Designing a minibinder against a DUF1801 domain-containing protein from an Actinomycetes bacterium

Target sequence: MDDYLAKVDPAGASTVRAMFATITEAHPELRPVIAWNQPMLRREDDYVFGVSVQTRHILLAPWGGRALEAATPLLDGYKVNIKTVQVPLDWDVDRSILLAMVENRLAELDEDVA

Starting binder sequence: EEEEEEEEEEEEEEALVEAEFERIRIDLKKRVRAFFRRNKGGSSRAERKLLDQVDEVSQWKKDSDNIESLKDVKDQLKKSLNRELEEIAERRRQ

The predicted pose of the binder on its target:
Amino acid sequence: MDDYLAKVDPAGASTVRAMFATITEAHPELRPVIAWNQPMLRREDDYVFGVSVQTRHILLAPWGGRALEAATPLLDGYKVNIKTVQVPLDWDVDRSILLAMVENRLAELDEDVA
Amino acid sequence: EEEEEEEEEEEEEEALVEAEFERIRIDLKKRVRAFFRRNKGGSSRAERKLLDQVDEVSQWKKDSDNIESLKDVKDQLKKSLNRELEEIAERRRQ
Repeated sequence: MDDYLAKVDPAGASTVRAMFATITEAHPELRPVIAWNQPMLRREDDYVFGVSVQTRHILLAPWGGRALEAATPLLDGYKVNIKTVQVPLDWDVDRSILLAMVENRLAELDEDVA
Repeated sequence: EEEEEEEEEEEEEEALVEAEFERIRIDLKKRVRAFFRRNKGGSSRAERKLLDQVDEVSQWKKDSDNIESLKDVKDQLKKSLNRELEEIAERRRQ
């Protein structure tokens, strides 16, 4: 984690740390790892959420088939790609967006077990 | 005319990039299937999860607007896949 964040824009690094802290405060079972060459939050062996720090923005990359759609009512004004959402490098972290994505993915994972 | 020629050239380039991403995705999925074929007795759930991961990360790289060579993207994804497969193999030894 520290090696990845040392190589990106400092504002982006700070924002990623704030996003992951926000998510793990609500869901302390999630563990930060570097996987697929990007920062991730994982529950045991299942990826839940990821980010990619780009040159001029951060991509939010929620895992699963439904998490991005679940957050759609909150994404007015953001650039939404097929699997990702662009936020500014110095994004004022929006807790509701992050939790909508994360909680939908966690529910999806729980359905697969049930 | 010059704008039309540039637009046609961009469309051809986009088609080539899309085709190469599709080829990378298919190759990675073949590697996953080959791994699980050699390691019979593993969970089909683990195979399905990793196949889905390949699809998701391939799309993330396509969504990226950082310019990387497609060769570098392919090499990076192969290394990452090998790391994921080694984690699975390690868990099974326990």

All structures and effects described here are model predictions, and none has been checked by experiment.

1. What happens when the binder's glutamate 56 goes to glycine and asparagine 66 to serine? Predicted binding is greatly reduced relative to the starting design, which remains the incumbent. Glu56, in the second helix, lies against target Trp63, forms a salt bridge with Lys83 and hydrogen-bonds to the Gly64 backbone. Glycine, lacking a side chain, only grazes Trp63. Loop residue 66 also loses its hydrogen bonds to target Gln54 and Thr55, and the binder shifts position.

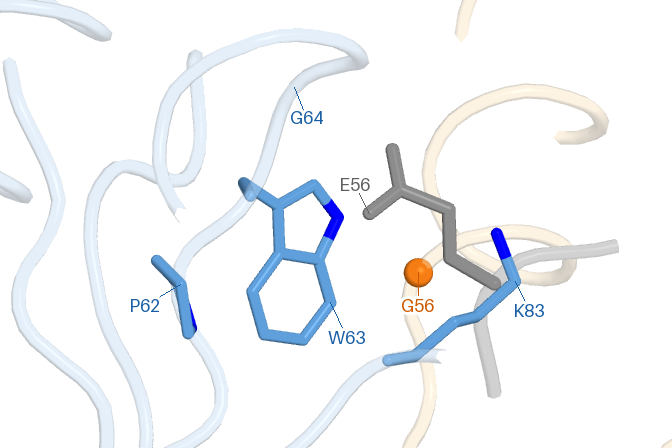
Glutamate 56 to glycine near target Trp63, Gly64 and Lys83, with the old side chain in gray, the new in orange and target residues in blue. Only one of the repeated predictions is pictured each time, with dashes for its possible hydrogen bonds; the description keeps to bonds found in a majority of the models.

2. What if asparagine 66 to serine is paired with serine 64 to threonine? Predicted binding is essentially unchanged, and the incumbent stays. Ser66 again loses the target, while Thr64 trades a hydrogen bond to target Gln54 for packing against Gln54 and Leu59. Unless threonine compensates, the Asn66 contacts are dispensable, which points to Gly56 as the previous variant's main problem.

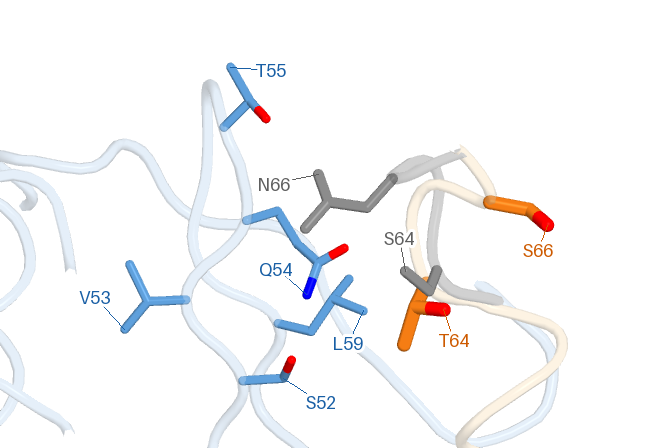
Serine 64 to threonine and asparagine 66 to serine beside target Gln54, Thr55 and Leu59.

3. How does the binder fare with lysine 49 to glycine, leucine 50 to glycine and glutamine 76 to glutamate? Predicted binding is sharply reduced, and the variant cannot be placed reliably on the target. In the incumbent, Lys49 forms a salt bridge with target Asp46, Leu50 brushes Trp36 and Gln76 touches Asn37. Adjacent glycines may destabilize the second helix, besides removing that salt bridge.

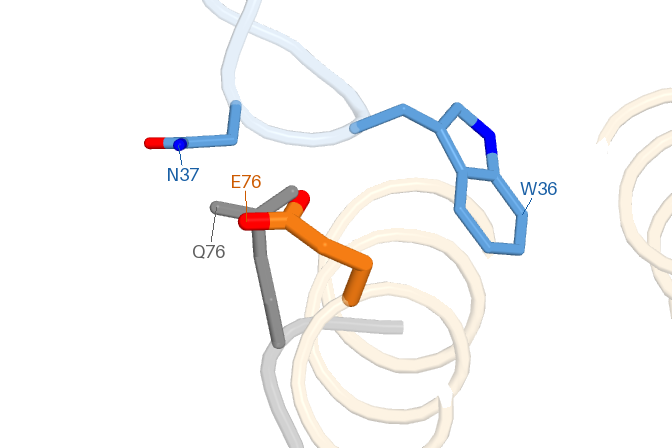
Glutamine 76 to glutamate near target Trp36 and Asn37, with the variant overlaid on the incumbent's pose.

4. What comes of arginine 45 to lysine, glutamate 56 to asparagine and serine 80 to valine? Predicted binding is again much reduced. Neutral Asn56 still meets target Trp63 and hydrogen-bonds to Lys83, but loses the salt bridge and the bond to Gly64. Positions 45 and 80 keep their contacts, making 56 the likeliest cause, although binder Glu87 also loses its salt bridge to target Arg42.

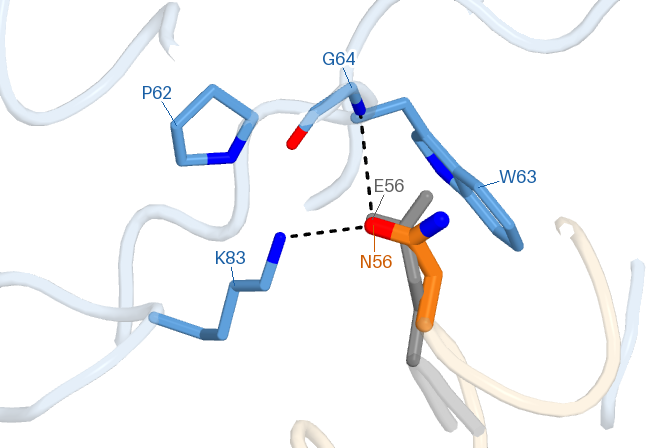
Glutamate 56 to asparagine beside target Trp63, Gly64 and Lys83.

5. What about glutamate 56 to phenylalanine with leucine 81 to tyrosine? This pair leaves predicted binding reduced. Phe56 spreads across target Ala61, Pro62, Trp63 and Lys83, but its ring can supply neither the salt bridge nor the hydrogen bond. Tyr81, in the third helix, rests against target Trp36 as leucine does. The broader packing apparently fails to make up for the lost polar contacts.

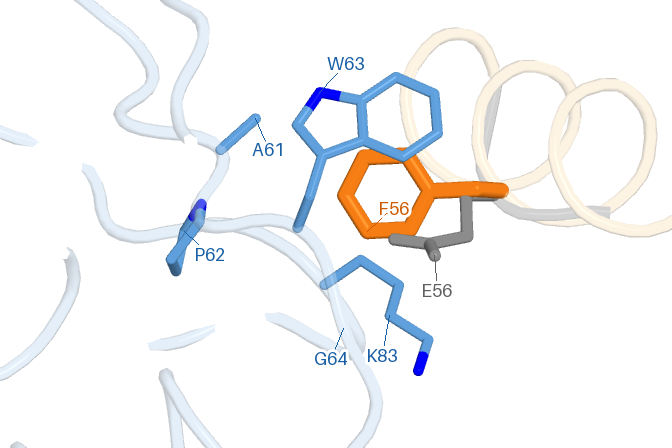
Glutamate 56 to phenylalanine among target Ala61, Pro62, Trp63 and Lys83.

6. Where do arginine 45 to proline, leucine 50 to phenylalanine and glutamate 56 to aspartate lead? They lead to reduced predicted binding. Asp56 preserves glutamate's contacts, salt bridge included, while positions 45 and 50 lose only faint ones, so the contacts explain little. Proline, which cannot donate a backbone hydrogen bond, may disturb the second helix.

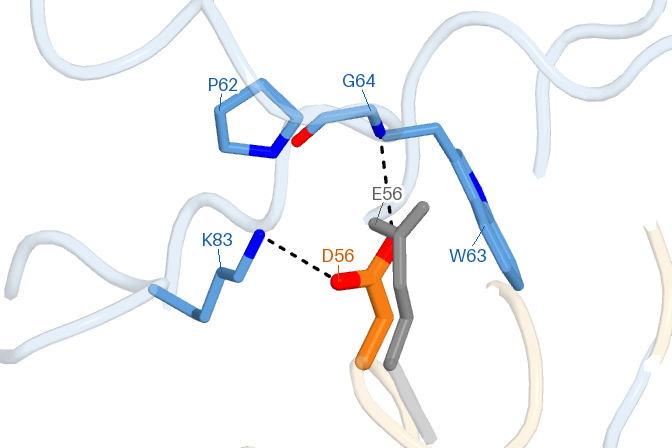
Glutamate 56 to aspartate beside target Trp63, Gly64 and Lys83.

7. What is the effect of tryptophan 60 to lysine, lysine 61 to tyrosine and aspartate 63 to isoleucine? Predicted binding is reduced. Binder Trp60 covers target Gln38, Met40, Ala61, Trp63 and Thr84, of which lysine retains only Ala61. Binder Asp63 hydrogen-bonds to target Thr84 and the Lys83 backbone, which isoleucine's hydrocarbon side chain cannot do. Tyr61 only skims the target, so the losses at 60 and 63 are both plausible causes.

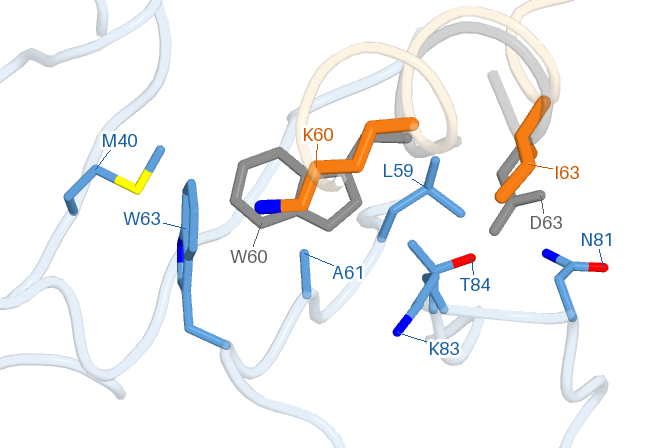
Tryptophan 60 to lysine and aspartate 63 to isoleucine near target Ala61, Trp63, Asn81 and Thr84.

8. How do lysine 49 to asparagine, tryptophan 60 to glutamine and serine 80 to asparagine perform? Together they give reduced predicted binding. Asn49 drops the salt bridge to target Asp46. Gln60 hydrogen-bonds to target Gln38 and still touches Ala61, but gives up the rest of tryptophan's packing. Asn80 stays against target Trp36, so the other mutations look more responsible.

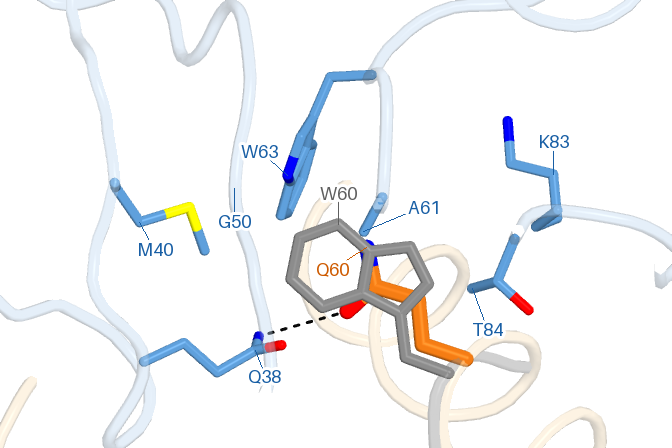
Tryptophan 60 to glutamine near target Gln38, Met40, Ala61 and Trp63.

9. What follows from leucine 50 to phenylalanine and serine 80 to histidine? Predicted binding is reduced here too. His80 adds contact with target Ala35 and a hydrogen bond to the Trp36 backbone, while Phe50 makes no lasting contact. Meanwhile, binder Gln53 and Asn66 lose their hydrogen bonds to target Trp36 and Thr55, respectively. A local gain can come with losses elsewhere.

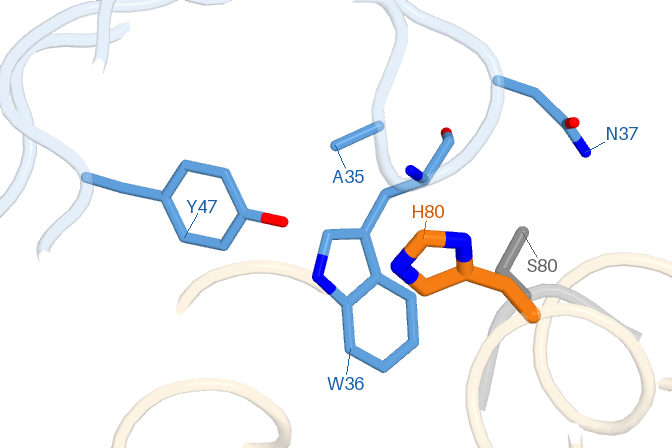
Serine 80 to histidine beside target Ala35 and Trp36.

10. What do tryptophan 60 to isoleucine and aspartate 63 to glutamate do? Predicted binding is improved, and this variant becomes the incumbent. Glu63, a carbon longer than aspartate, keeps the old hydrogen bonds, adds one to the target's Ile82 backbone and lies along the loop from Asn81 to Thr84. Ile60 retains nonpolar contact with target Ala61, Trp63 and Thr84 but releases Gln38 and Met40. Perhaps given room by this, binder Lys61 now hydrogen-bonds to target Gln38 and the Trp36 backbone. Either mutation, or both, may account for the gain.

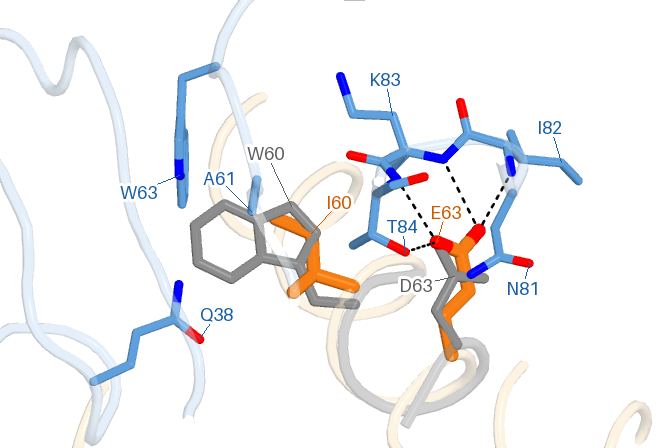
Aspartate 63 to glutamate and tryptophan 60 to isoleucine near target Ala61, Trp63 and the Asn81 to Thr84 loop.

11. How does this incumbent respond to isoleucine 60 to glutamine and glutamate 84 to phenylalanine? Its predicted binding is reduced. Gln60 keeps isoleucine's contacts and adds a hydrogen bond to target Gln38, but brings a polar group to a largely nonpolar patch. Phe84 still meets target Trp36 and Tyr47 but cannot hydrogen-bond to the tyrosine. Further along the third helix, Glu87 loses its salt bridge to target Arg42.

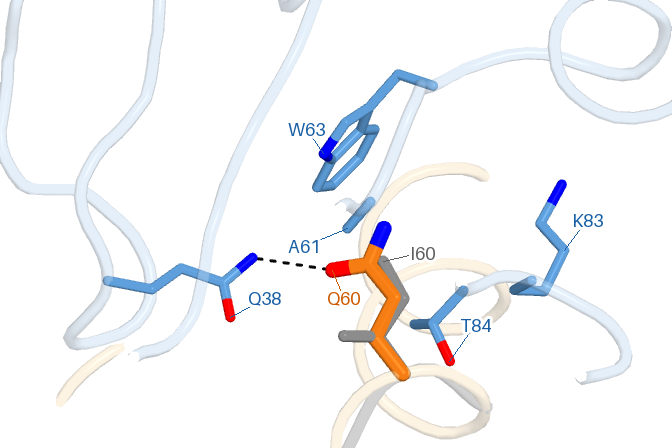
Isoleucine 60 to glutamine near target Gln38, Ala61, Trp63 and Thr84.

12. What happens with lysine 30 to arginine, valine 54 to isoleucine and glutamate 63 back to aspartate? The result is reduced predicted binding. Position 30 stays clear of the target, and Ile54 makes fuller contact with target Trp36. The shorter Asp63 no longer reaches target Ile82, which suggests that glutamate's length matters, though the other mutations may contribute.

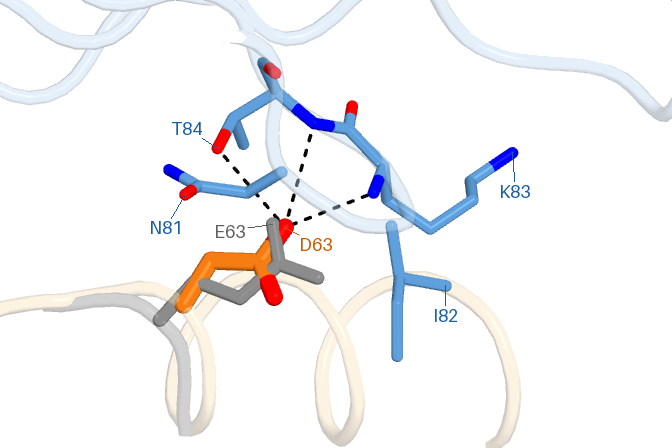
Glutamate 63 to aspartate beside target Asn81, Ile82, Lys83 and Thr84.

13. How does a variant with glutamate 56 to leucine, leucine 77 to isoleucine and leucine 81 to tyrosine compare? Its predicted binding is greatly reduced. Leu56 touches target Trp63 and Lys83 but forfeits the salt bridge and the bond to Gly64. Tyr81 stays against target Trp36, while Ile77 nearly loses it. The missing charge at 56 and looser packing at 77 probably both count.

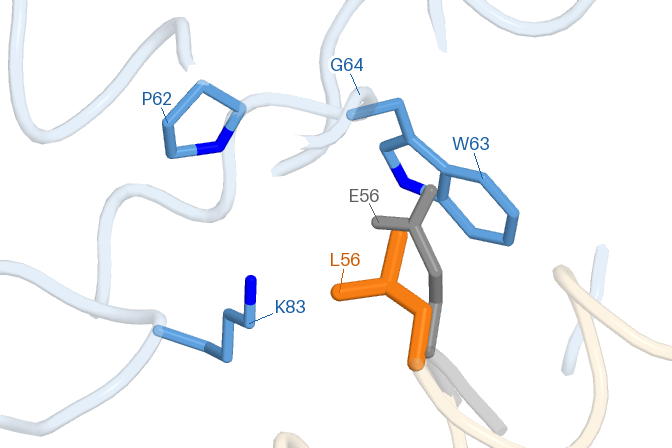
Glutamate 56 to leucine beside target Trp63, Gly64 and Lys83.

14. What results from glutamate 2 to aspartate, valine 57 to isoleucine and asparagine 66 to lysine? Predicted binding is improved, making this the new incumbent. Val57 in the previous incumbent meets only target Trp36, whereas the slightly larger Ile57 spans Trp36 and Trp63. Asp2 does not engage the target, and Lys66 gives up asparagine's contacts with target Gln54 and Thr55. Better filling between the tryptophans is the likeliest explanation, though that mutation is not tested alone.

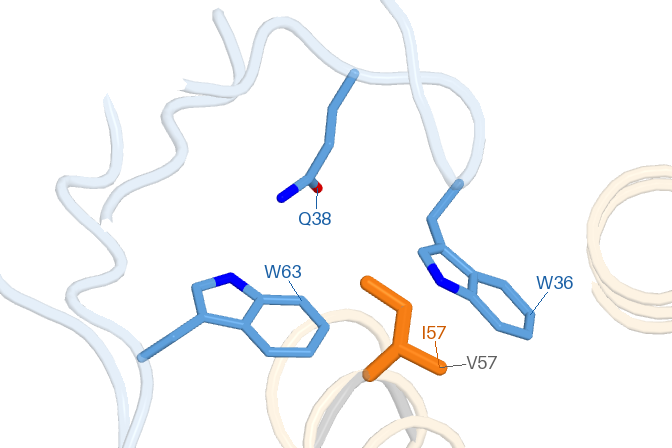
Valine 57 to isoleucine near target Trp36, Gln38 and Trp63.

15. What about serine 64 to lysine with glutamine 76 to glutamate? Predicted binding is about unchanged, so the incumbent stays. Lys64 leans on target Gln54, which serine only brushes, and Glu76 keeps glutamine's hydrogen bond to target Asn37. Both positions seem tolerant, which suggests that the glycines, rather than Glu76, are the trouble in variant 3.

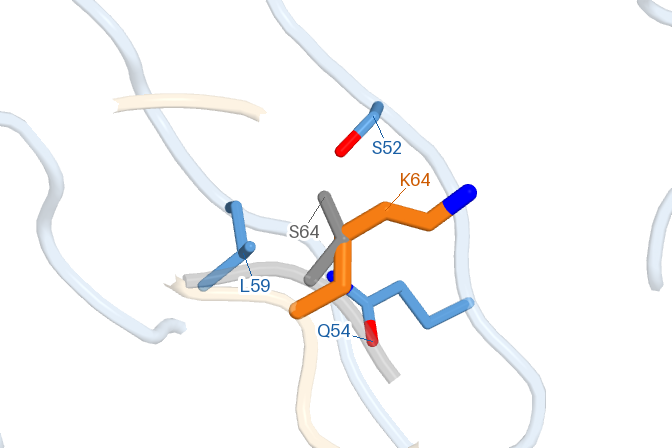
Serine 64 to lysine near target Ser52, Gln54 and Leu59.

16. What is the outcome of valine 54 to isoleucine with glutamate 63 to glutamine? Predicted binding is sharply reduced. Ile54 again settles against target Trp36. Gln63 keeps the hydrogen bonds to target Thr84 but loses those to the Ile82 and Lys83 backbone. Glutamine matches glutamate's length, so this loop probably favors a charged carboxylate, whose oxygens can both accept bonds from backbone NH groups.

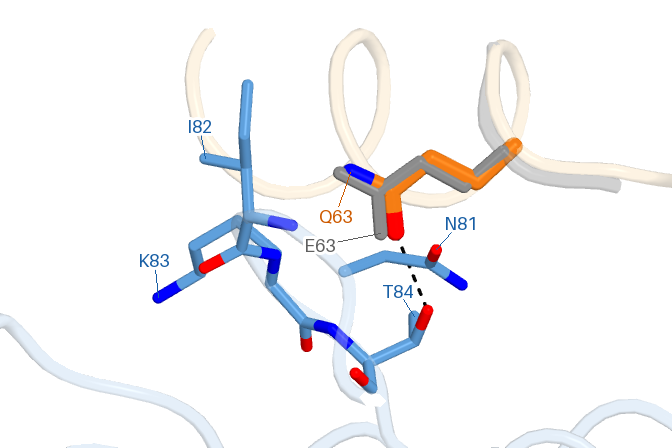
Glutamate 63 to glutamine beside target Asn81, Ile82, Lys83 and Thr84.

17. And if glutamate 63 to glutamine comes with isoleucine 60 to valine? Once more, predicted binding is much reduced. Gln63 now only touches target Asn81, with no hydrogen bonds to the loop, and the smaller Val60 loses target Trp63. A large drop with a different companion mutation strengthens the case for the carboxylate.

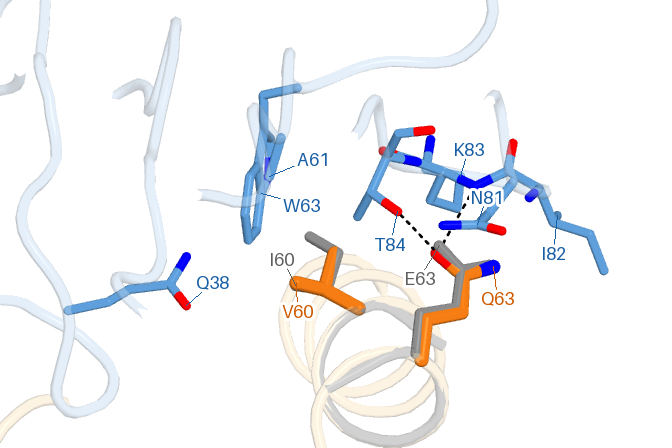
Glutamate 63 to glutamine and isoleucine 60 to valine near target Trp63 and the Asn81 to Thr84 loop.

18. How do isoleucine 57 to leucine and leucine 77 to methionine fare? Predicted binding is reduced. Leu57 still touches target Trp36 and Trp63, though its different branching may fit less well. Met77 makes only glancing contact with Trp36, echoing Ile77 in variant 13 and suggesting that leucine suits this spot.

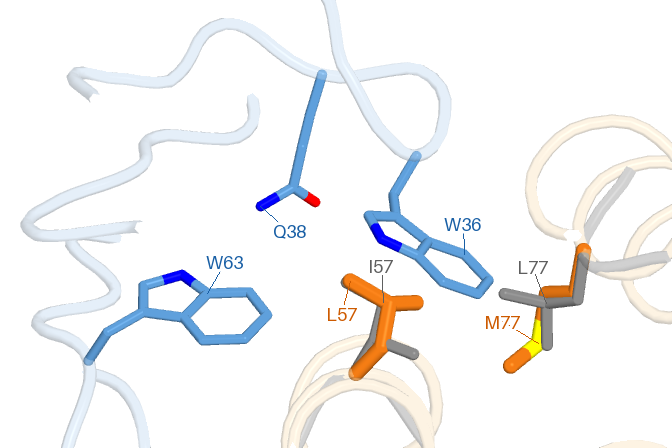
Isoleucine 57 to leucine and leucine 77 to methionine near target Trp36, Gln38 and Trp63.

The best design is variant 14, with predicted binding greatly improved over the start. It carries Ile60 and Glu63 from variant 10, plus Asp2, Ile57 and Lys66.

Final binder sequence: EDEEEEEEEEEEEEALVEAEFERIRIDLKKRVRAFFRRNKGGSSRAERKLLDQVDEISQIKKESDKIESLKDVKDQLKKSLNRELEEIAERRRQ

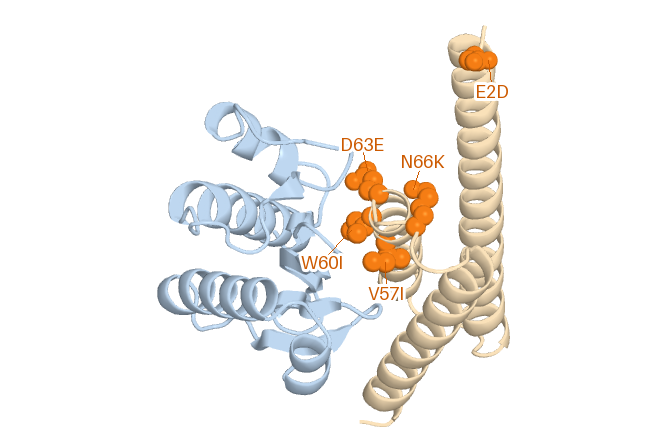
The final complex, with the target in pale blue, the binder in pale orange and side chains that differ from the start as orange spheres.

The predictions favor a binder with a nonpolar center flanked by well-placed acids. Binder Glu63 hydrogen-bonds along the target backbone from Ile82 to Thr84, and seems to need both its length and its charge. Binder Glu56 pairs with target Lys83 and bonds to Gly64. Between them, isoleucines at binder positions 57 and 60 cover target Trp36, Ala61 and Trp63, while Leu77 and Leu81 add packing against Trp36.

Around this center, the favored design keeps hydrogen bonds from binder Lys61 and Glu84 to target Gln38 and Tyr47, respectively. Salt bridges join binder Lys49, Glu87 and Arg91 to target Asp46, Arg42 and Asp45, in that order. Binder positions 64, 66 and 76 appear more forgiving.

The predictions disfavor neutral residues at binder positions 56 and 63, lysine or glutamine at 60, replacements for Leu77, and glycine or proline in the second helix. Because every variant combines mutations, these preferences for individual positions remain inferences.